# Mutating a nanobody against a putative pterin-4-alpha-carbinolamine dehydratase

Target, putative pterin-4-alpha-carbinolamine dehydratase from Capsulimonas corticalis: MISDRENLGMMISTVSFDAIKEGDSRMRYPTLTEAEIEEHLQRVPMWTRDGNMLVRTFQFKDFIQALQFVNQAAETAESINHHPDIDIRYNKVTFRLTTHDSGGLTIHDFELAAASDDFADTILG

Starting nanobody (both chains are numbered sequentially): QVQLQESGGGLVQPGGSLRLSCIASGRTFSTFRFGWFRQVPGKERTFVSGISYRWPFTYYVNSVKGRFTISRDRAKNTVYLQMNSLKPEDTAVYYCAALLYNRRNYYWGQGTQVTVSS

Predicted complex (target, then binder):
Amino acid sequence: MISDRENLGMMISTVSFDAIKEGDSRMRYPTLTEAEIEEHLQRVPMWTRDGNMLVRTFQFKDFIQALQFVNQAAETAESINHHPDIDIRYNKVTFRLTTHDSGGLTIHDFELAAASDDFADTILG
Amino acid sequence: QVQLQESGGGLVQPGGSLRLSCIASGRTFSTFRFGWFRQVPGKERTFVSGISYRWPFTYYVNSVKGRFTISRDRAKNTVYLQMNSLKPEDTAVYYCAALLYNRRNYYWGQGTQVTVSS
Repeated sequence: MISDRENLGMMISTVSFDAIKEGDSRMRYPTLTEAEIEEHLQRVPMWTRDGNMLVRTFQFKDFIQALQFVNQAAETAESINHHPDIDIRYNKVTFRLTTHDSGGLTIHDFELAAASDDFADTILG
Repeated sequence: QVQLQESGGGLVQPGGSLRLSCIASGRTFSTFRFGWFRQVPGKERTFVSGISYRWPFTYYVNSVKGRFTISRDRAKNTVYLQMNSLKPEDTAVYYCAALLYNRRNYYWGQGTQVTVSS
């Protein structure tokens, strides 16, 4: 009976945590309105809007810095389960952000855009 | 680890206001996002509002837009939910939640009851 109570407590905690994951449909954010997008774009002024995507090309000193940037952004992308489309051309890296499951831009796209700007700033010094 | 403690719940009449507070302690500098969720007995916990820790991005479900305002005071490690124009359907237990870097699940507080009734 004691082990059953311990198992039940673990089950309750596990279900609670699993039911509210980032990718769970109960956690899925709807797309932002046009007014919300315009407001948030002012917070990431180096990014441009291309339809339902945010786009920025970063330029680094060399290929090693470009890869360092991509790897740092990848760690954040994995931790929040939200990933950019990435194009690497030598020292230039183009990120394209959208929330495919929602069919447009969400807060996740702006968060990753801002985080990526911070990573680039740190690398470029 | 992050520990979260909510306060500010209570009984209020329709049209009234409450301000919920959530004090975070522990490894708060690893926090990526804070959120408020609510739960009615017998139903699933649902998202209400969220705020990015480092950036000023906020988000609200449609049913609370224009009535609720999320904010934070990083110096005090506190997240607030200002709830105005409260309705009976806002009655629930409200949970503060934190998403940390490299964690896919939220850490939760114990909840604070909000009751909107005449």

All structures and binding changes here are computed predictions, not measurements.

## p.Pro56Glu and p.Leu99Arg

The starting nanobody is the first template. Its CDR2 Pro56 rests against target Arg43, while CDR3 Leu99 has no steady contact. With these mutations, predicted binding goes down. The candidate has no reliable pose to explain why.

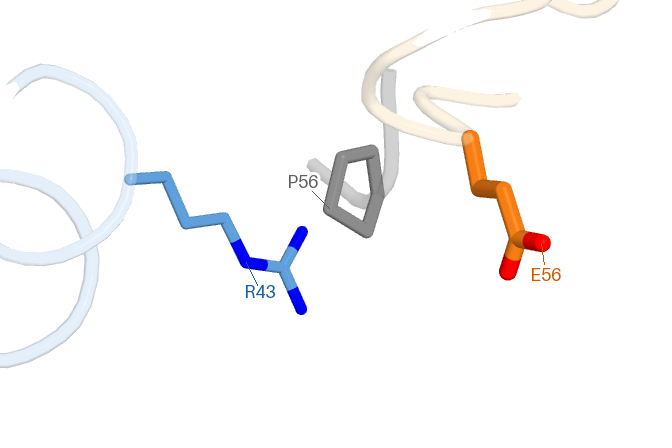
The p.Pro56Glu site and target Arg43, with the old side chain gray, the new orange and the target blue. Only one of the repeated predictions is pictured each time, with dashes for its possible hydrogen bonds; the description keeps to bonds found in a majority of the models.

## p.Phe32Asp, p.Ser52Asn and p.Phe57Leu

CDR1 Phe32 touches target Thr76, Ile80 and Glu111. In CDR2, Ser52 hydrogen-bonds to target Glu111, and Phe57 lies against target His40, Arg43, Ile107, Phe110, Glu111 and Ala114. This candidate's affinity probably sinks below the template's. Its placement is uncertain, but losing aromatic packing may hurt.

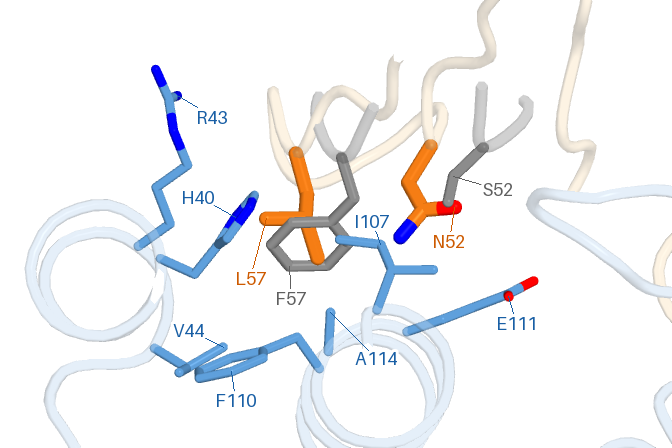
p.Phe57Leu and p.Ser52Asn, with target His40, Arg43, Ile107, Phe110 and Glu111.

## p.Pro56Glu and p.Asn105Tyr

Pro56 contacts target Arg43; CDR3 Asn105 has no regular partner. Bearing these mutations, the binder is predicted to bind more strongly, and becomes the template.

Glu56 only grazes target Arg43, and Tyr105 makes no lasting contact. The benefit may come from a shifted pose, which adds backbone hydrogen bonds from Trp55 to target Arg43 and from Asn102 to target Ser79.

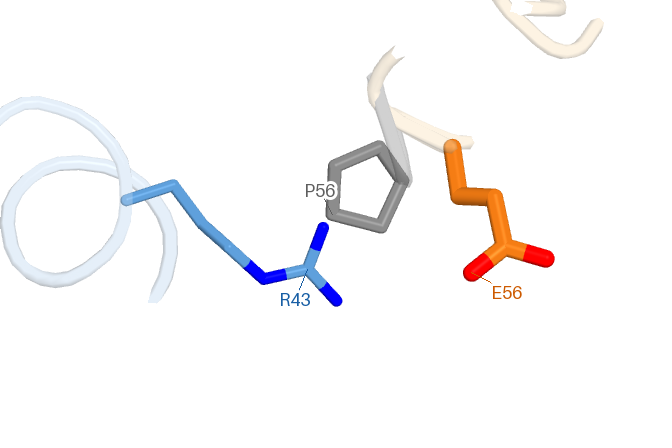
p.Pro56Glu, with target Arg43.

## p.Arg33Glu and p.Phe57Leu

CDR1 Arg33 hydrogen-bonds to target His108 and salt-bridges to Glu111; Phe57 covers the target patch around Phe110. The prediction is a large regression, with no dependable pose. Both candidates containing Leu57 fall back, suggesting that this broad patch needs the larger ring.

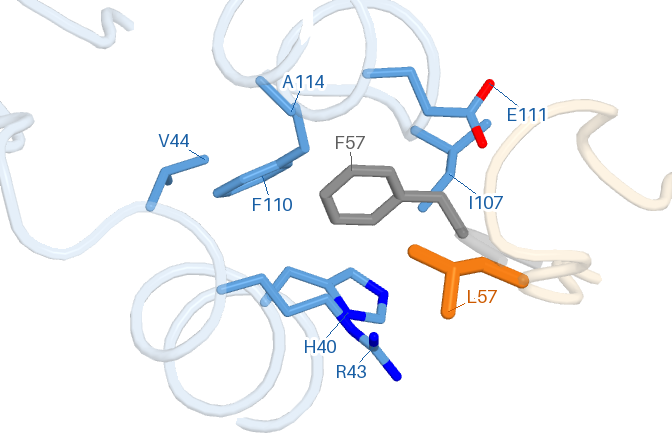
p.Phe57Leu, with target His40, Arg43, Ile107, Phe110 and Ala114.

## p.Leu99Ile, p.Arg103Tyr and p.Arg104Ala

In CDR3, Leu99 now touches target Ile80, Arg103 makes a backbone hydrogen bond to target Ser79, and Arg104 salt-bridges to target Glu78. Computed binding drops sharply. No convincing pose emerges, though alanine's inability to keep the salt bridge may contribute.

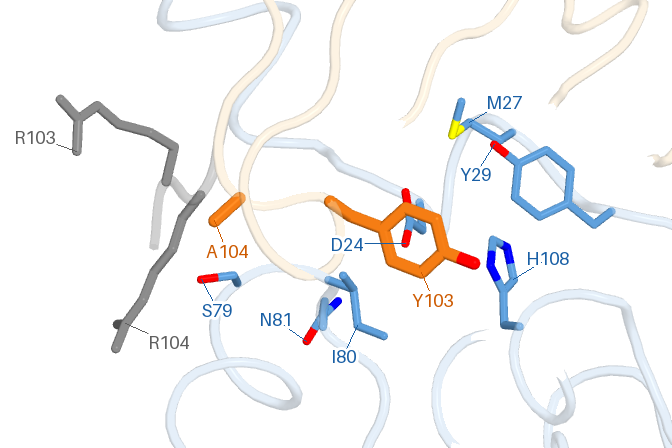
p.Arg103Tyr and p.Arg104Ala laid onto the template's pose, with target Ser79, Ile80 and Asn81.

## p.Arg33Gln, p.Tyr101Phe and p.Tyr107Phe

Arg33 engages target His108 and Glu111. In CDR3, Tyr101 brushes target Thr76 and Ser79, while Tyr107 has no stable contact. Affinity probably falls far below the template's. The pose is unresolved; neutral glutamine may forfeit the salt bridge without compensation.

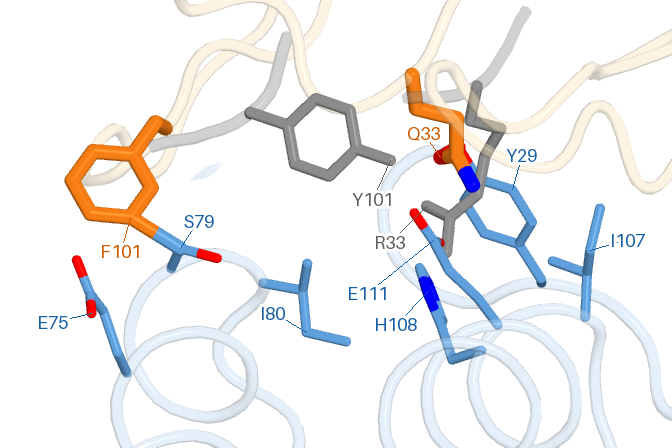
p.Arg33Gln and p.Tyr101Phe, with target Ser79, His108 and Glu111.

## p.Arg33Glu, p.Trp55Tyr and p.Leu99Arg

Arg33 bonds to target His108 and Glu111, and Leu99 meets target Ile80. CDR2 Trp55 lies on target Ala114, Ala115 and Asp118, hydrogen-bonding to Asp118 and Arg43. So mutated, the binder is expected to bind far more strongly, and becomes the template.

Glu33 and Arg99 both hydrogen-bond to target His108. Tyr55 keeps tryptophan's contacts and adds packing and a backbone hydrogen bond with target Glu111. As the pose shifts, Phe32 loses its contacts and Tyr53 reaches target Ile80 and Glu111. Glu33 and Arg99 each appeared in a weaker-scoring candidate, so their opposite charges may work as a pair, although Tyr55's share cannot be separated.

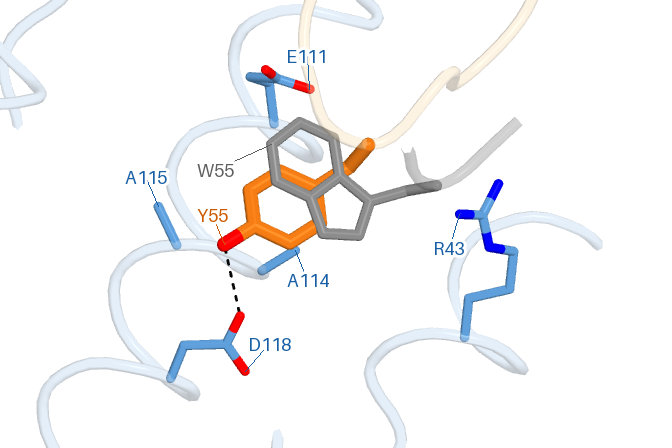
p.Trp55Tyr, with target Arg43, Glu111, Ala114, Ala115 and Asp118.

## p.Arg54Lys and p.Tyr105Gly

CDR2 Arg54 makes a backbone hydrogen bond to target Glu111; Tyr105 now leans on target Lys21 and Glu22. The modelled result is a major regression. In an altered pose, Lys54 scarcely reaches target Glu111 and Gly105 only skims target Lys21. Either weakened contact could matter.

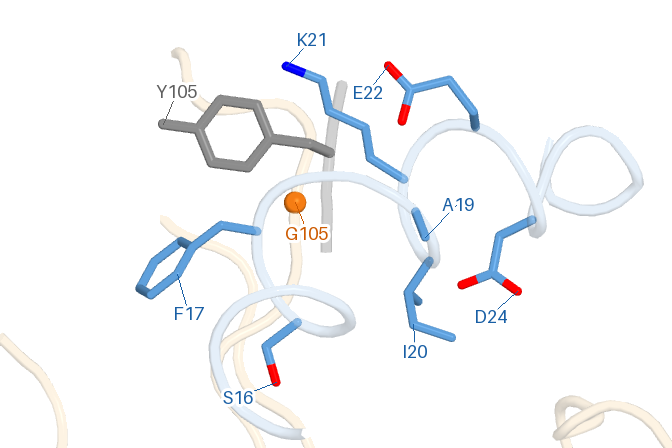
p.Tyr105Gly, with target Ile20, Lys21 and Glu22.

## p.Thr31Ile and p.Arg54Lys

CDR1 Thr31 has no steady partner, and Arg54 bonds to target Glu111. Predicted binding goes down steeply. Ile31 stays unengaged and Lys54 keeps the backbone bond, but the binder moves, losing packing from Phe47 to target Tyr29 and from Ser52 to target Glu111. Lys54 recurs in large losses, hinting that positive charge alone cannot replace arginine.

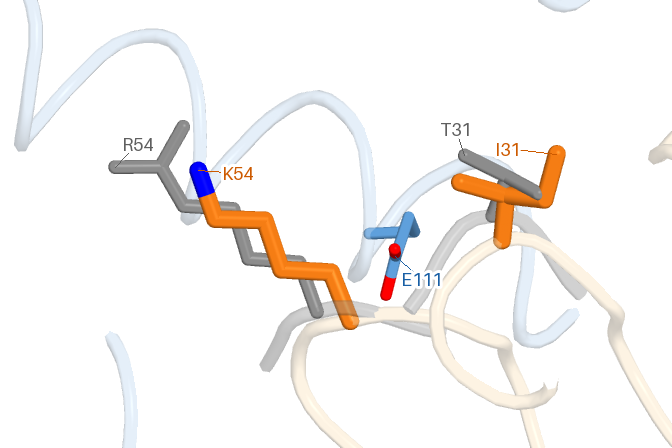
p.Arg54Lys and p.Thr31Ile, with target Glu111.

## p.Glu33Lys, p.Arg99Ala and p.Tyr101Val

Glu33 and Arg99 hydrogen-bond to target His108, while Tyr101 covers target Ser79 and Ile80. This candidate's affinity probably sinks well below the template's. There is no trustworthy pose, but dismantling the charged pair and removing the ring are plausible causes.

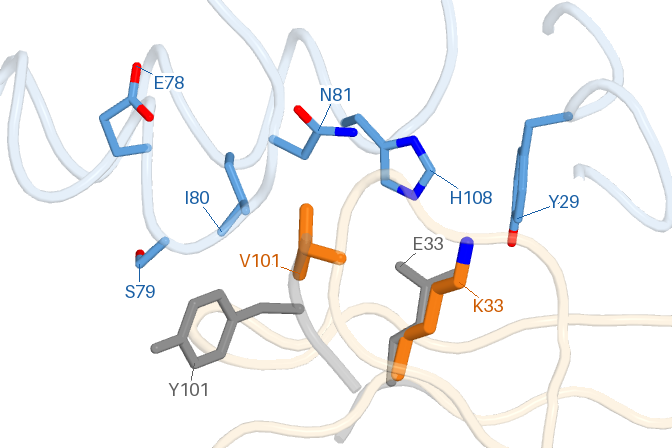
p.Tyr101Val and p.Glu33Lys laid onto the template's pose, with target Ser79, Ile80 and His108.

## p.Arg99Lys, p.Tyr101Trp and p.Tyr107Trp

Arg99 bonds to target His108, Tyr101 contacts target Ser79 and Ile80, and Tyr107 grazes target Ser16 and Ala19. With these replacements, the binder is predicted to bind much less strongly. The pose changes: Lys99 loses the hydrogen bond, Trp101 retains only target Ile80, and Trp107 has no steady contact. Lysine may lack the reach and bonding geometry of arginine.

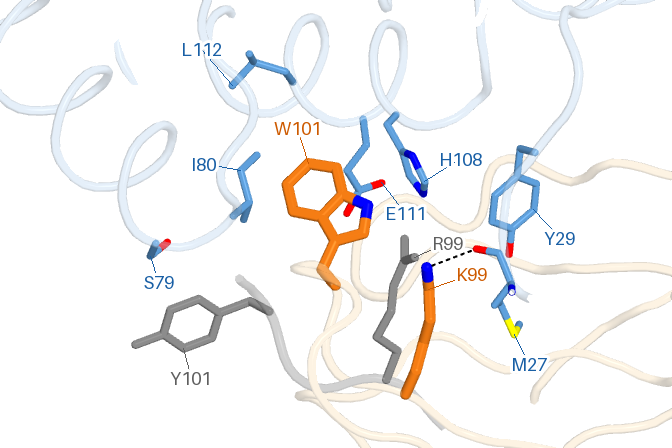
p.Tyr101Trp and p.Arg99Lys, with target Tyr29, Ser79, Ile80 and His108.

## p.Arg99Leu and p.Tyr105Asn

Arg99 bonds to target His108, and Tyr105 rests on target Lys21 and Glu22. The calculation gives a large regression. Neither restored starting residue holds a contact, and in the shifted pose Glu33 stops packing against target His108. This fits Glu33 needing Arg99, though losing Tyr105 could also be responsible.

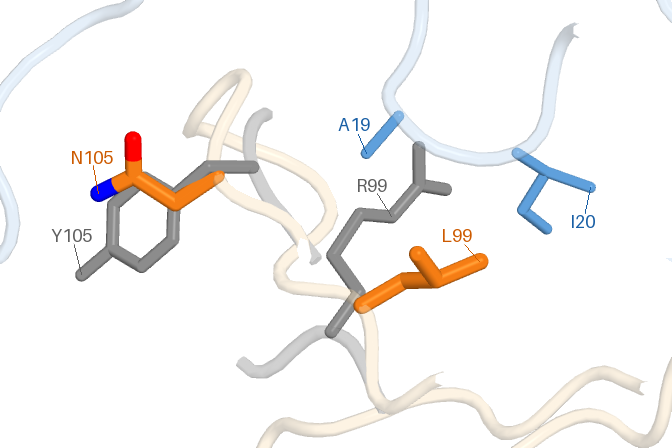
p.Tyr105Asn and p.Arg99Leu, with the template laid onto the new pose and target Ala19 and Ile20.

## p.Thr28Ile and p.Thr31Ile

Neither CDR1 threonine contacts the target consistently. Predicted binding goes up, and this candidate becomes the template.

The isoleucines make no steady contact either, so the effect is probably indirect. The binder resettles: Phe32 meets target Ile80 and His108, and Glu33 hydrogen-bonds to target Tyr29, while Tyr53 loses its packing. Ile31 is tolerated here, casting further suspicion on Lys54 in their earlier pairing.

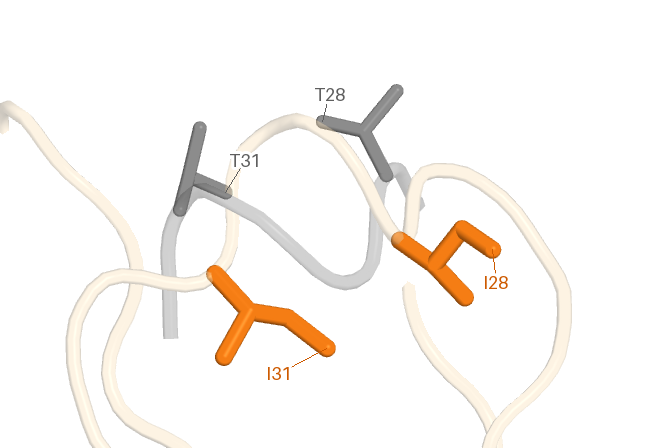
p.Thr28Ile and p.Thr31Ile, with no target residue close enough to draw.

## p.Tyr59Ile and p.Tyr106Ser

CDR2 Tyr59 lies against target Tyr29, Pro30 and Ile107; CDR3 Tyr106 touches target Ile20. Affinity probably ends up far below the template's. Ile59 keeps its neighbours and adds target Leu32, but Ser106 disengages, and the shifted framework loses packing at Phe47 and Val61. Smaller side chains may support this nonpolar surface less well.

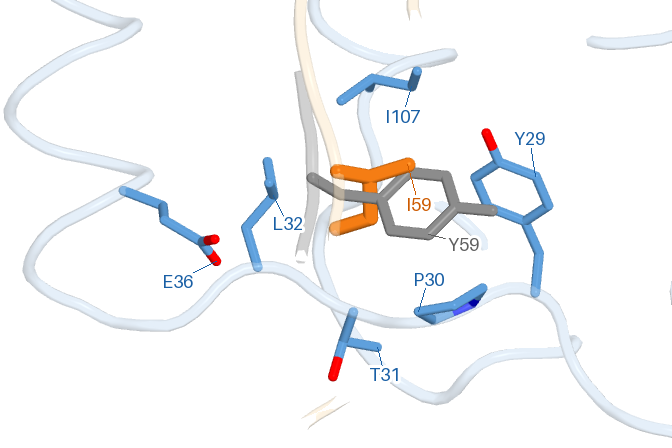
p.Tyr59Ile, with target Tyr29, Pro30, Leu32 and Ile107.

## p.Glu56His and p.Asn102Gly

Glu56 brushes target Arg43 and Glu111. CDR3 Asn102 touches target Ser79, and their backbones share a hydrogen bond. With these mutations, the binder's predicted strength is about unchanged, so the template stays. His56 still grazes target Arg43, and Gly102 preserves the backbone bond, suggesting that neither original side chain contributes much.

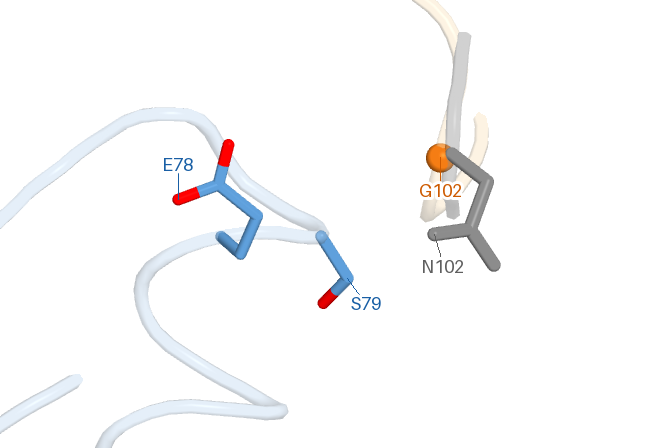
p.Asn102Gly, with target Glu78 and Ser79.

## The best design and what the target wants

The best design carries p.Thr28Ile, p.Thr31Ile, p.Arg33Glu, p.Trp55Tyr, p.Pro56Glu, p.Leu99Arg and p.Asn105Tyr. It is predicted to bind far better than the start, with a confidently modelled interface.

Final sequence: QVQLQESGGGLVQPGGSLRLSCIASGRIFSIFEFGWFRQVPGKERTFVSGISYRYEFTYYVNSVKGRFTISRDRAKNTVYLQMNSLKPEDTAVYYCAARLYNRRYYYWGQGTQVTVSS

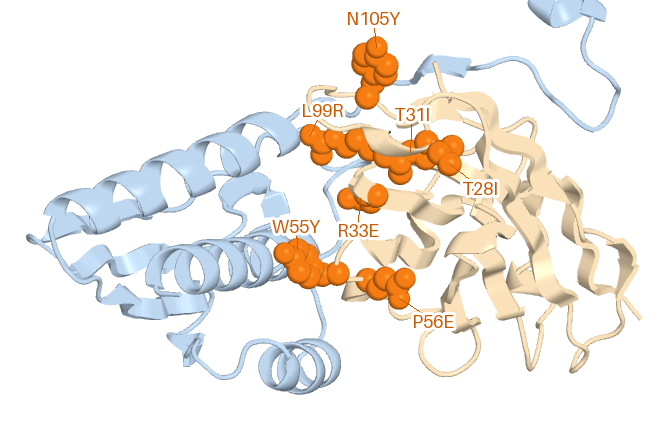
The final complex, with the target pale blue, the binder pale orange and mutated side chains as orange spheres.

The predictions favor aromatic binder residues across the target's helices: Phe57 on the Ile107 and Phe110 patch, Tyr55 on Ala114 and Ala115, and Phe32 and Tyr101 at Ile80. The target's loops take further rings, with binder Phe47 and Tyr59 on Tyr29 and Pro30, Tyr106 on Ile20, and Tyr105 on the nearby strand residue Phe17.

They also favor keeping binder Glu33 and Arg99 together. In the final model, Glu33 hydrogen-bonds to target Tyr29 and His108, and Arg99 to the backbone of target Ile80. Binder Ser52 bonds to target Glu111, while Arg54 and Lys65 salt-bridge to target Asp118 and Glu36, respectively.

Binder positions 56 and 102 appear tolerant. The predictions discourage shrinking the rings at 57, 59, 101, 105 and 106, putting lysine at 54 or 99, and splitting the charged pair, although every such change was tested alongside other mutations.